Biochemist: The target is a bacterial thioredoxin-like fold domain-containing protein, with this sequence: MTIRILGPGCMNCQRLASETMSAVAELQLAADVEHVRDPVAISRYGVLATPTLIINGQIRSSGRVPSREKIKDWLEEYR

The starting minibinder is: NNISDEELLRRVEAAYRRAERRFEENGEAAAEEFESMTFLAVAAHMLVNAPKETIRRNLQELKDEREAVAGDPEMSEFASLLVEHFERVVQ

In silico complex, binder last:
């Protein structure tokens, strides 16, 4: 499972990263989590809004920090 | 015409680095500015050499950011520069 968090690392991006890591841990998943902060790298994903959560190449949230429960629901879709 | 893609990216990169330094120095007090400048930098890199249809699909989001930063003269200048540049490209 691959997880990408796109954004510059300000508070909202850190909140998304923290909630995502907690969701992964609570579901006991093995996931490759990366925070992509460089604008050139972010631009290659084709989205403008940050923070953006991408799970297995699919954009699940953009421009907001979803609840941990919502993130867990999305992660369950890939089981 | 106005400015080249290369000059646009040069100006945006310089502004992004200034905002990054201010965020490193001031923390969350500079976060909003850094987030806005990151948006503009991502937009510039994504839309340079993009197909016109991709630019058109993203142009409204860029215009919305211009409105969101209207109270910040430096950010407003860069947002307007991007909007004007990409509006011209899609003509």
């Amino acid at each position: 499972m691959t997880i990408r968090i796109l954004g510059p690392g300000c508070m909202n991006c850190q909140r998304l990263a923290s909630e995502t890591m907690s969701a992964v841990a609570e579901l006991q998943l093995a996931a490759d989590v990366e925070h992509v902060r460089d604008p050139v790298a972010i631009s290659r994903y084709g989205v403008l809004a940050t923070p953006t959560l991408i799970i297995n190449g699919q954009i699940r949230s953009s421009g907001r920090v979803p609840s941990r429960e919502k993130i867990k629901d999305w992660l369950e879709e890939y089981r | 015409n106005n400015i080249s893609d290369e000059e646009l990216l040069r100006r945006v990169e310089a502004a992004y680095r200034r905002a990054e330094r201010r965020f490193e120095e001031n923390g969350e007090a500079a976060a909003e500015e850094f987030e806005s400048m990151t948006f503009l930098a991502v937009a510039a890199h994504m839309l340079v050499n993009a197909p016109k249809e991709t630019i058109r699909r993203n142009l409204q989001e860029l215009k919305d950011e211009r409105e969101a930063v209207a109270g910040d003269p430096e950010m407003s200048e860069f947002a307007s520069l991007l909007v004007e540049h990409f509006e011209r490209v899609v003509q």

Structural biologist: The structures of the complexes and all effects on binding are computed, not measured.

Biochemist: The first mutant is A43→L, in the binder's helix 2, where the alanine only grazes the target's L48. What happens?

Structural biologist: Predicted binding is much weaker. The leucine reaches L48, but the binder's V42 and N58 lose it, and A31 loses the target's C10. The larger side chain probably crowds its neighbours out of position.

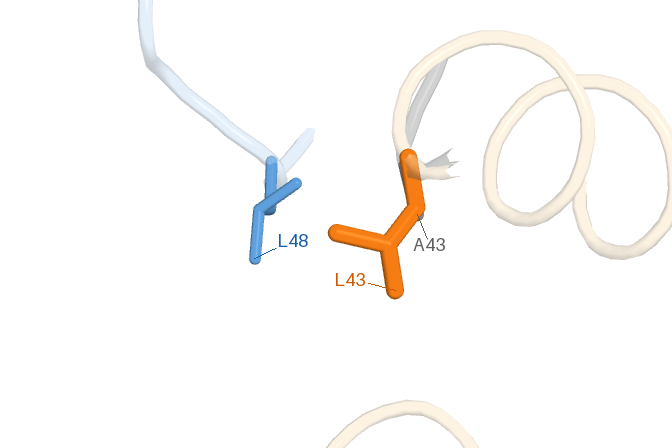
A43→L beside the target's L48, with the old side chain in gray, the new one in orange and target residues in blue. Dashes in these pictures mark polar contacts in a single prediction; only those that persist from model to model count as bonds in the text.

Biochemist: What about T38→M with M46→T, both in helix 2? The threonine touches the target's P8, and the methionine spans its S43, G46 and L48.

Structural biologist: This mutant is predicted to bind far more weakly, and it cannot be placed reliably on the target. A short threonine may fail to cover what methionine does, but either replacement could be responsible.

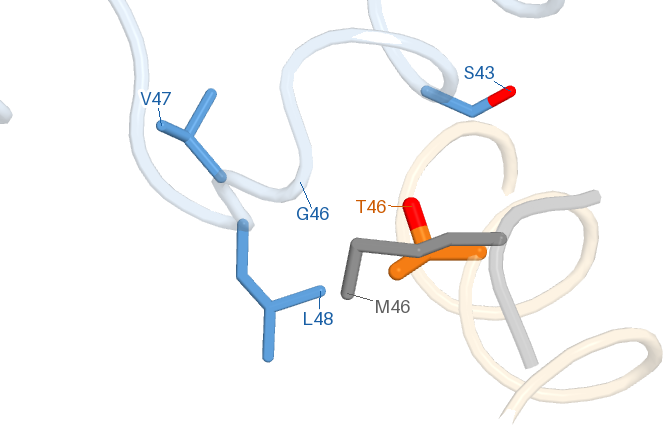
M46→T with the target's S43, G46, V47 and L48.

Biochemist: In the same helix, A41 rests against the target's P39. How does A41→R fare?

Structural biologist: It is predicted to weaken binding greatly, leaving the arrangement of the complex uncertain. I suspect a long, charged side chain is hard to accommodate against the nonpolar proline ring.

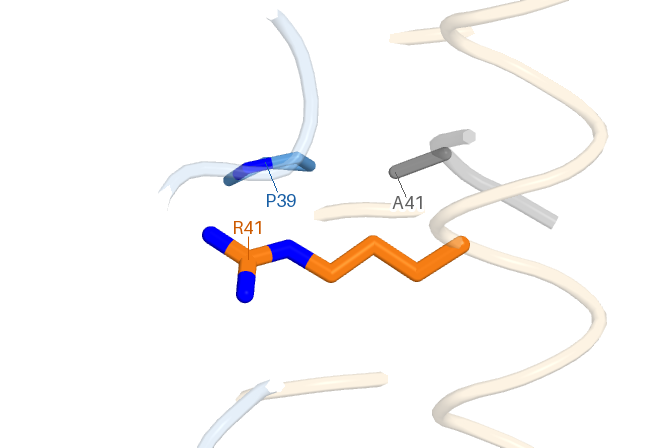
A41→R with the target's P39.

Biochemist: Take R11→K in the binder's helix 1 with V83→I in helix 4. Neither original residue has a consistent contact with the target.

Structural biologist: Predicted binding is essentially unchanged, so the starting design remains the template for further mutants. The new residues also stay clear of the target, and they preserve the positive charge and the branched hydrophobic side chain, which probably explains the tolerance.

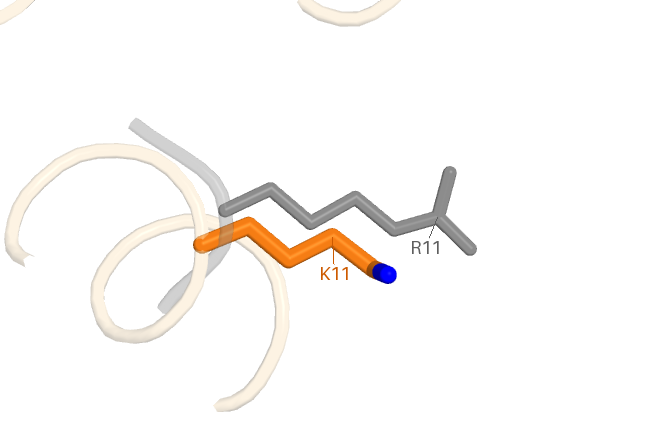
R11→K, with no target residue close enough to draw.

Biochemist: And F23→Y with A41→L? The phenylalanine, in helix 1, touches the target's C10, and the alanine touches P39.

Structural biologist: The pair is predicted to bind more tightly, and this mutant becomes the template. Y23 keeps C10, L41 keeps P39, and the binder's A43 now settles against the target's L48. Tyrosine retains the aromatic ring, while leucine offers the proline more nonpolar surface. Either might help, and this mutant does not separate them.

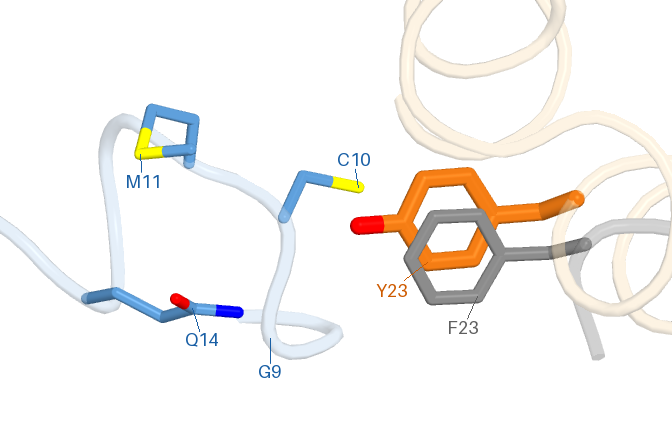
F23→Y with the target's G9, C10, M11 and Q14.

Biochemist: The binder's E28, in helix 2, lies against the target's M11 and hydrogen-bonds to its backbone. What does E28→P do?

Structural biologist: Predicted binding is weaker. Proline makes no lasting contact with the target, and the binder's A31 loses C10. The missing hydrogen bond is a likely cause, though proline could also disturb the helix.

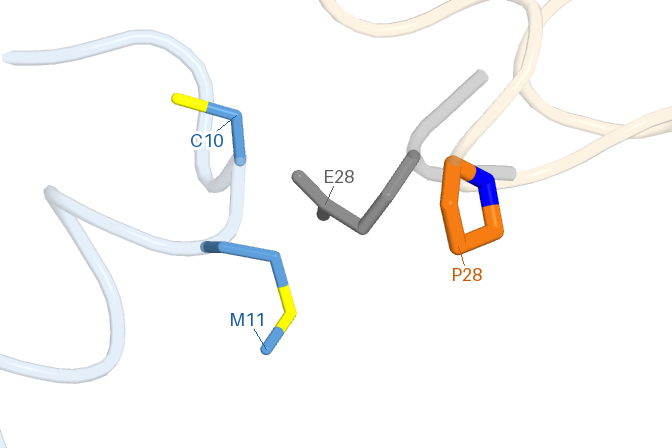
E28→P with the target's C10 and M11.

Biochemist: Suppose that same contact with M11 is left to a small polar residue, with E28→S.

Structural biologist: That is also predicted to weaken binding. Serine does not engage the target, and the binder's A31 and F34 both lose C10. Since the cost is not peculiar to proline, I infer that glutamate's reach to the M11 backbone helps hold this end of the interface together.

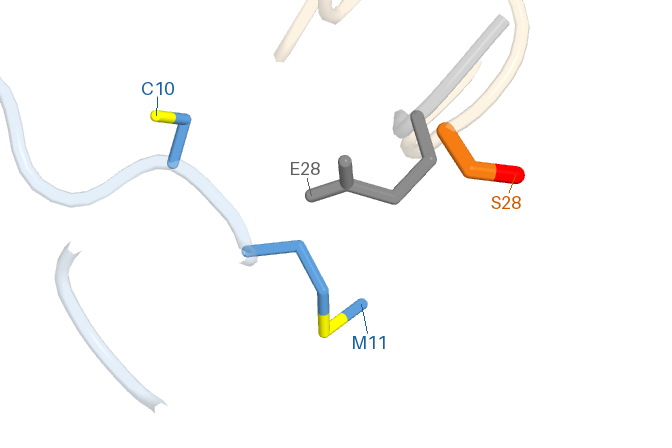
E28→S with the target's C10 and M11.

Biochemist: One turn along helix 2, A31 sits against the target's C10. What about A31→P?

Structural biologist: The mutant is predicted to bind much more weakly. The proline loses C10, as does Y23, and E28 lets go of M11 entirely. The binder's M46 picks up the target's V47, which does not compensate. Proline lacks the backbone NH that a helix uses for hydrogen bonding, so it probably distorts this stretch.

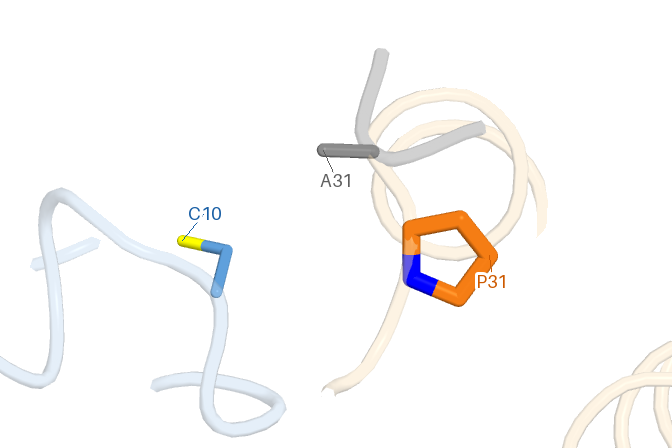
A31→P with the target's C10.

Biochemist: What if two helix 2 residues trade identities, F39→L and L41→F? The binder's F39 touches the target's L48, and its L41 touches the target's P39.

Structural biologist: Predicted binding is far weaker. Each new residue keeps the same partner, and only A43 loses its contact with L48, so the contacts hardly explain a drop this large. Shape may matter as well as hydrophobicity, at either position or both.

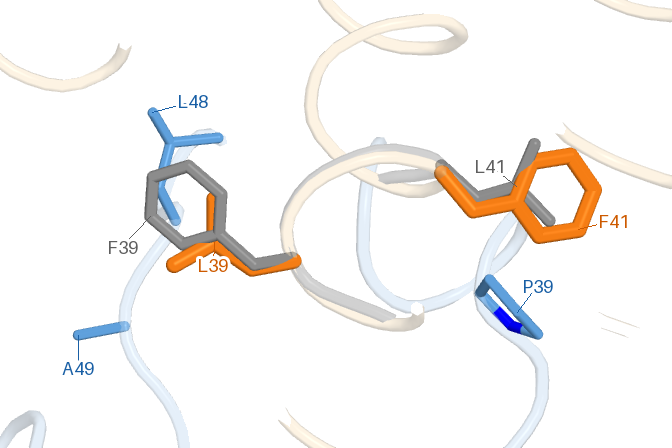
F39→L and L41→F with the target's P39, L48 and A49.

Biochemist: How about Y23→F with T38→I? The tyrosine touches the target's C10, and the threonine touches P8.

Structural biologist: Together they are predicted to weaken binding sharply. I38 reaches both P8 and P39, and the binder's M46 gains V47. But F23 and A31 are off C10, and E28 loses M11, hydrogen bond included. Phenylalanine does touch C10 in the starting design, so the bulkier isoleucine may be shifting the binder, though neither replacement is isolated.

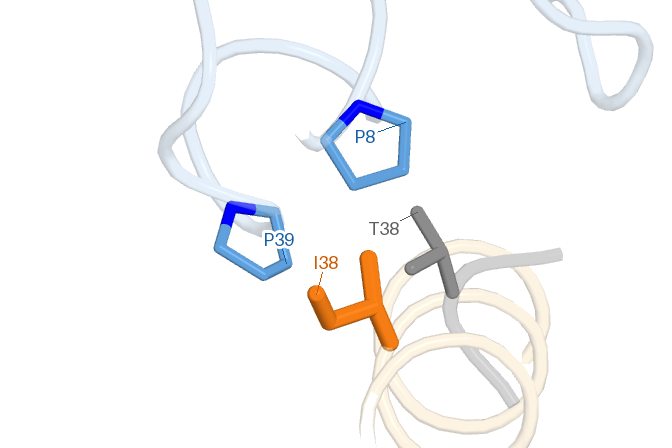
T38→I with the target's P8 and P39.

Biochemist: A50→G falls in a binder loop, where the alanine has no regular contact with the target. What is the outcome?

Structural biologist: It is predicted to strengthen binding, and the template now carries G50 along with Y23 and L41. Glycine does not engage the target either. However, the binder's F39 gains the target's A49, H45 gains P39 and M46 gains V47, while A43 loses L48. Glycine allows more backbone conformations, so the loop may let helix 2 seat itself better.

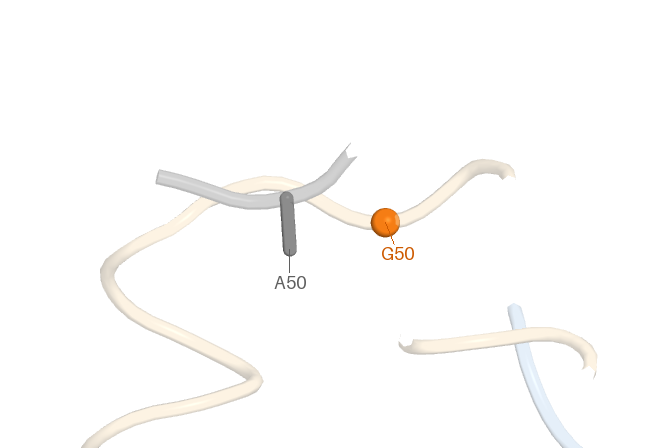
A50→G, with no target residue near enough to show.

Biochemist: Consider F34→V with M46→G, in helix 2. The phenylalanine covers the target's P8 and C10, and the methionine now lies across its S43, G46, V47 and L48.

Structural biologist: This mutant is predicted to bind far more weakly. V34 keeps both partners and A43 regains L48, but the new glycine only brushes S43. Losing methionine's broad nonpolar cover is a plausible cause, although the smaller residue at 34 may contribute.

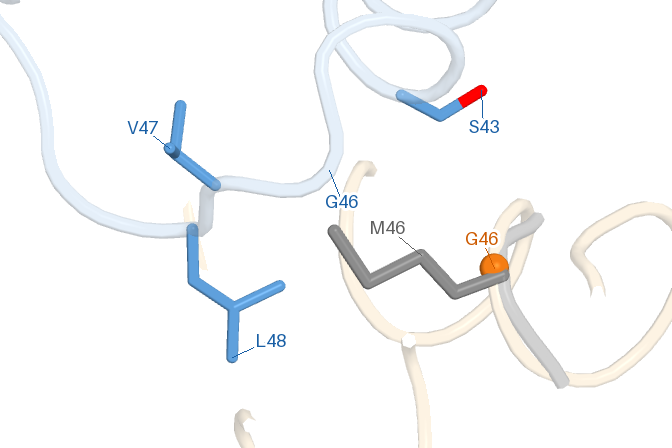
M46→G with the target's S43, G46, V47 and L48.

Biochemist: Y23 in helix 1 and E35 in helix 2 both touch the target's C10. What follows from Y23→M with E35→D?

Structural biologist: Predicted binding is much weaker. D35 stays on C10, but M23 and A31 do not, and E28 loses its hold on M11. At the other end, A43 gains the target's L48, N58 hydrogen-bonds to the L48 backbone, and E61 meets A49. The binder seems to tip away from C10, whether through the lost ring, the shorter acid or both.

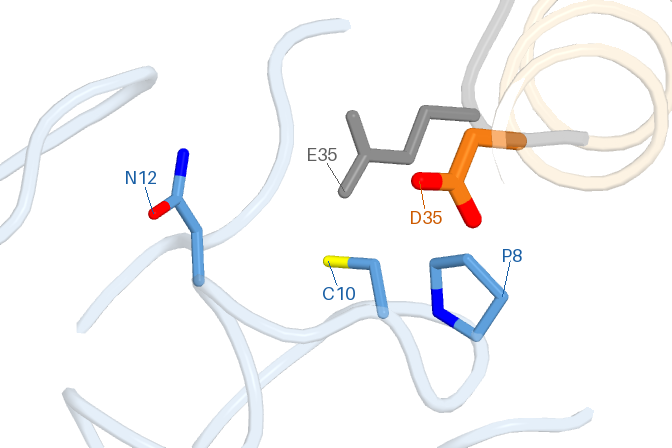
E35→D with the target's P8, C10 and N12.

Biochemist: The binder's L41 lies against the target's P39. What does L41→S do?

Structural biologist: Predicted binding stays about the same, and the template keeps leucine. Serine still touches P39, although the binder's M46 loses S43 and V47. A large hydrophobic residue therefore seems unnecessary here. That hints that Y23 supplied the earlier paired gain, but G50 has arrived since, so the comparison is indirect.

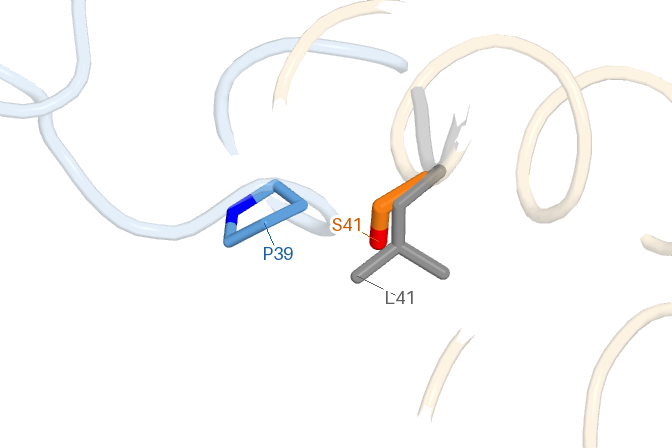
L41→S with the target's P39.

Biochemist: In the binder's helix 3, L62 makes only glancing contact with the target's L48. How does L62→Q compare?

Structural biologist: It is predicted to weaken binding greatly. Glutamine grazes L48 too, and the binder's M46 loses S43, which is little to account for such an effect. Leucine may support the binder's own hydrophobic core, where a polar amide would fit poorly.

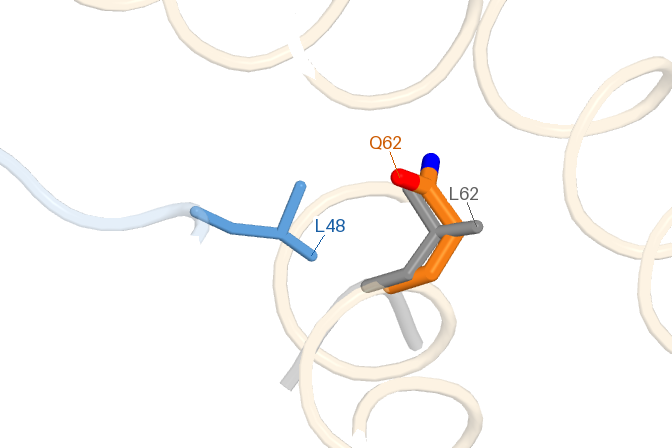
L62→Q with the target's L48.

Biochemist: Also in helix 3, what about N58→M with E61→L? The asparagine touches the target's L48 and hydrogen-bonds to its G46 backbone, while the glutamate just skims L48 and A49.

Structural biologist: Predicted binding is far weaker, with no dependable model of how the chains meet. Methionine cannot reproduce that side-chain hydrogen bond, which may matter, but the leucine also removes a charge and could share the responsibility.

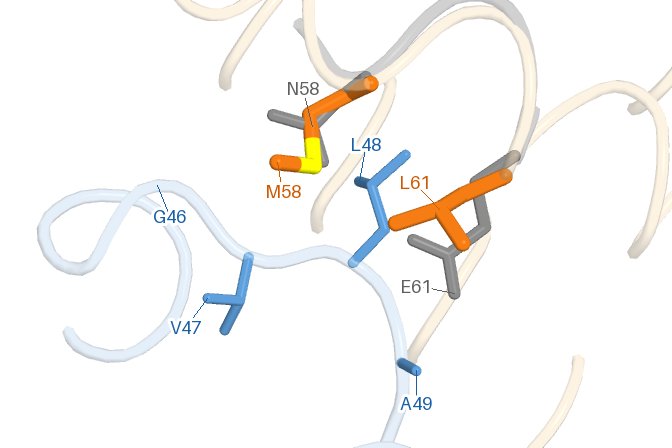
N58→M and E61→L with the target's G46, V47, L48 and A49.

Biochemist: Which design comes out best overall?

Structural biologist: The template carrying F23→Y, A41→L and A50→G. It is predicted to bind much more tightly than the starting design, with a confidently modelled interface. Its sequence is: NNISDEELLRRVEAAYRRAERRYEENGEAAAEEFESMTFLLVAAHMLVNGPKETIRRNLQELKDEREAVAGDPEMSEFASLLVEHFERVVQ

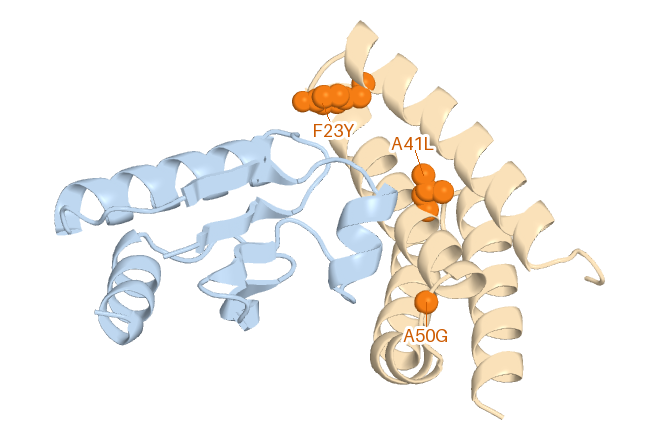
The whole final complex, with the target in pale blue, the binder in pale orange and the side chains that differ from the start as orange spheres.

Biochemist: So what does this target want from a binder?

Structural biologist: The predictions favor a largely nonpolar face on helix 2, with a backbone hydrogen bond at either end of the interface. Around the target's P8, C10 and M11, they favor glutamate at binder position 28 and a small alanine at 31, in a setting of Y23, F34, E35 and T38. In the middle, the binder's Y16, L41, V42 and H45 gather around the target's P39. Position 41 tolerates alanine, leucine or serine, but not arginine.

Over the target's stretch from S43 to A49, the favored design uses the hydrophobic F39, V42 and M46, with T54 against the target's G46 and N58 hydrogen-bonded to that residue's backbone. Support for the side chains at 34, 35, 38, 39, 46 and 58 comes from paired replacements, so their individual importance is less certain. Away from the main contacts, glycine at 50 and leucine at 62 are preferred.

The predictions argue against proline at 28 or 31, a short side chain at 28, extra bulk at 43 and a polar residue at 62. Above all, they favor keeping the grip on the target's C10 and M11, since no mutant that loosens it makes up the loss with new contacts elsewhere.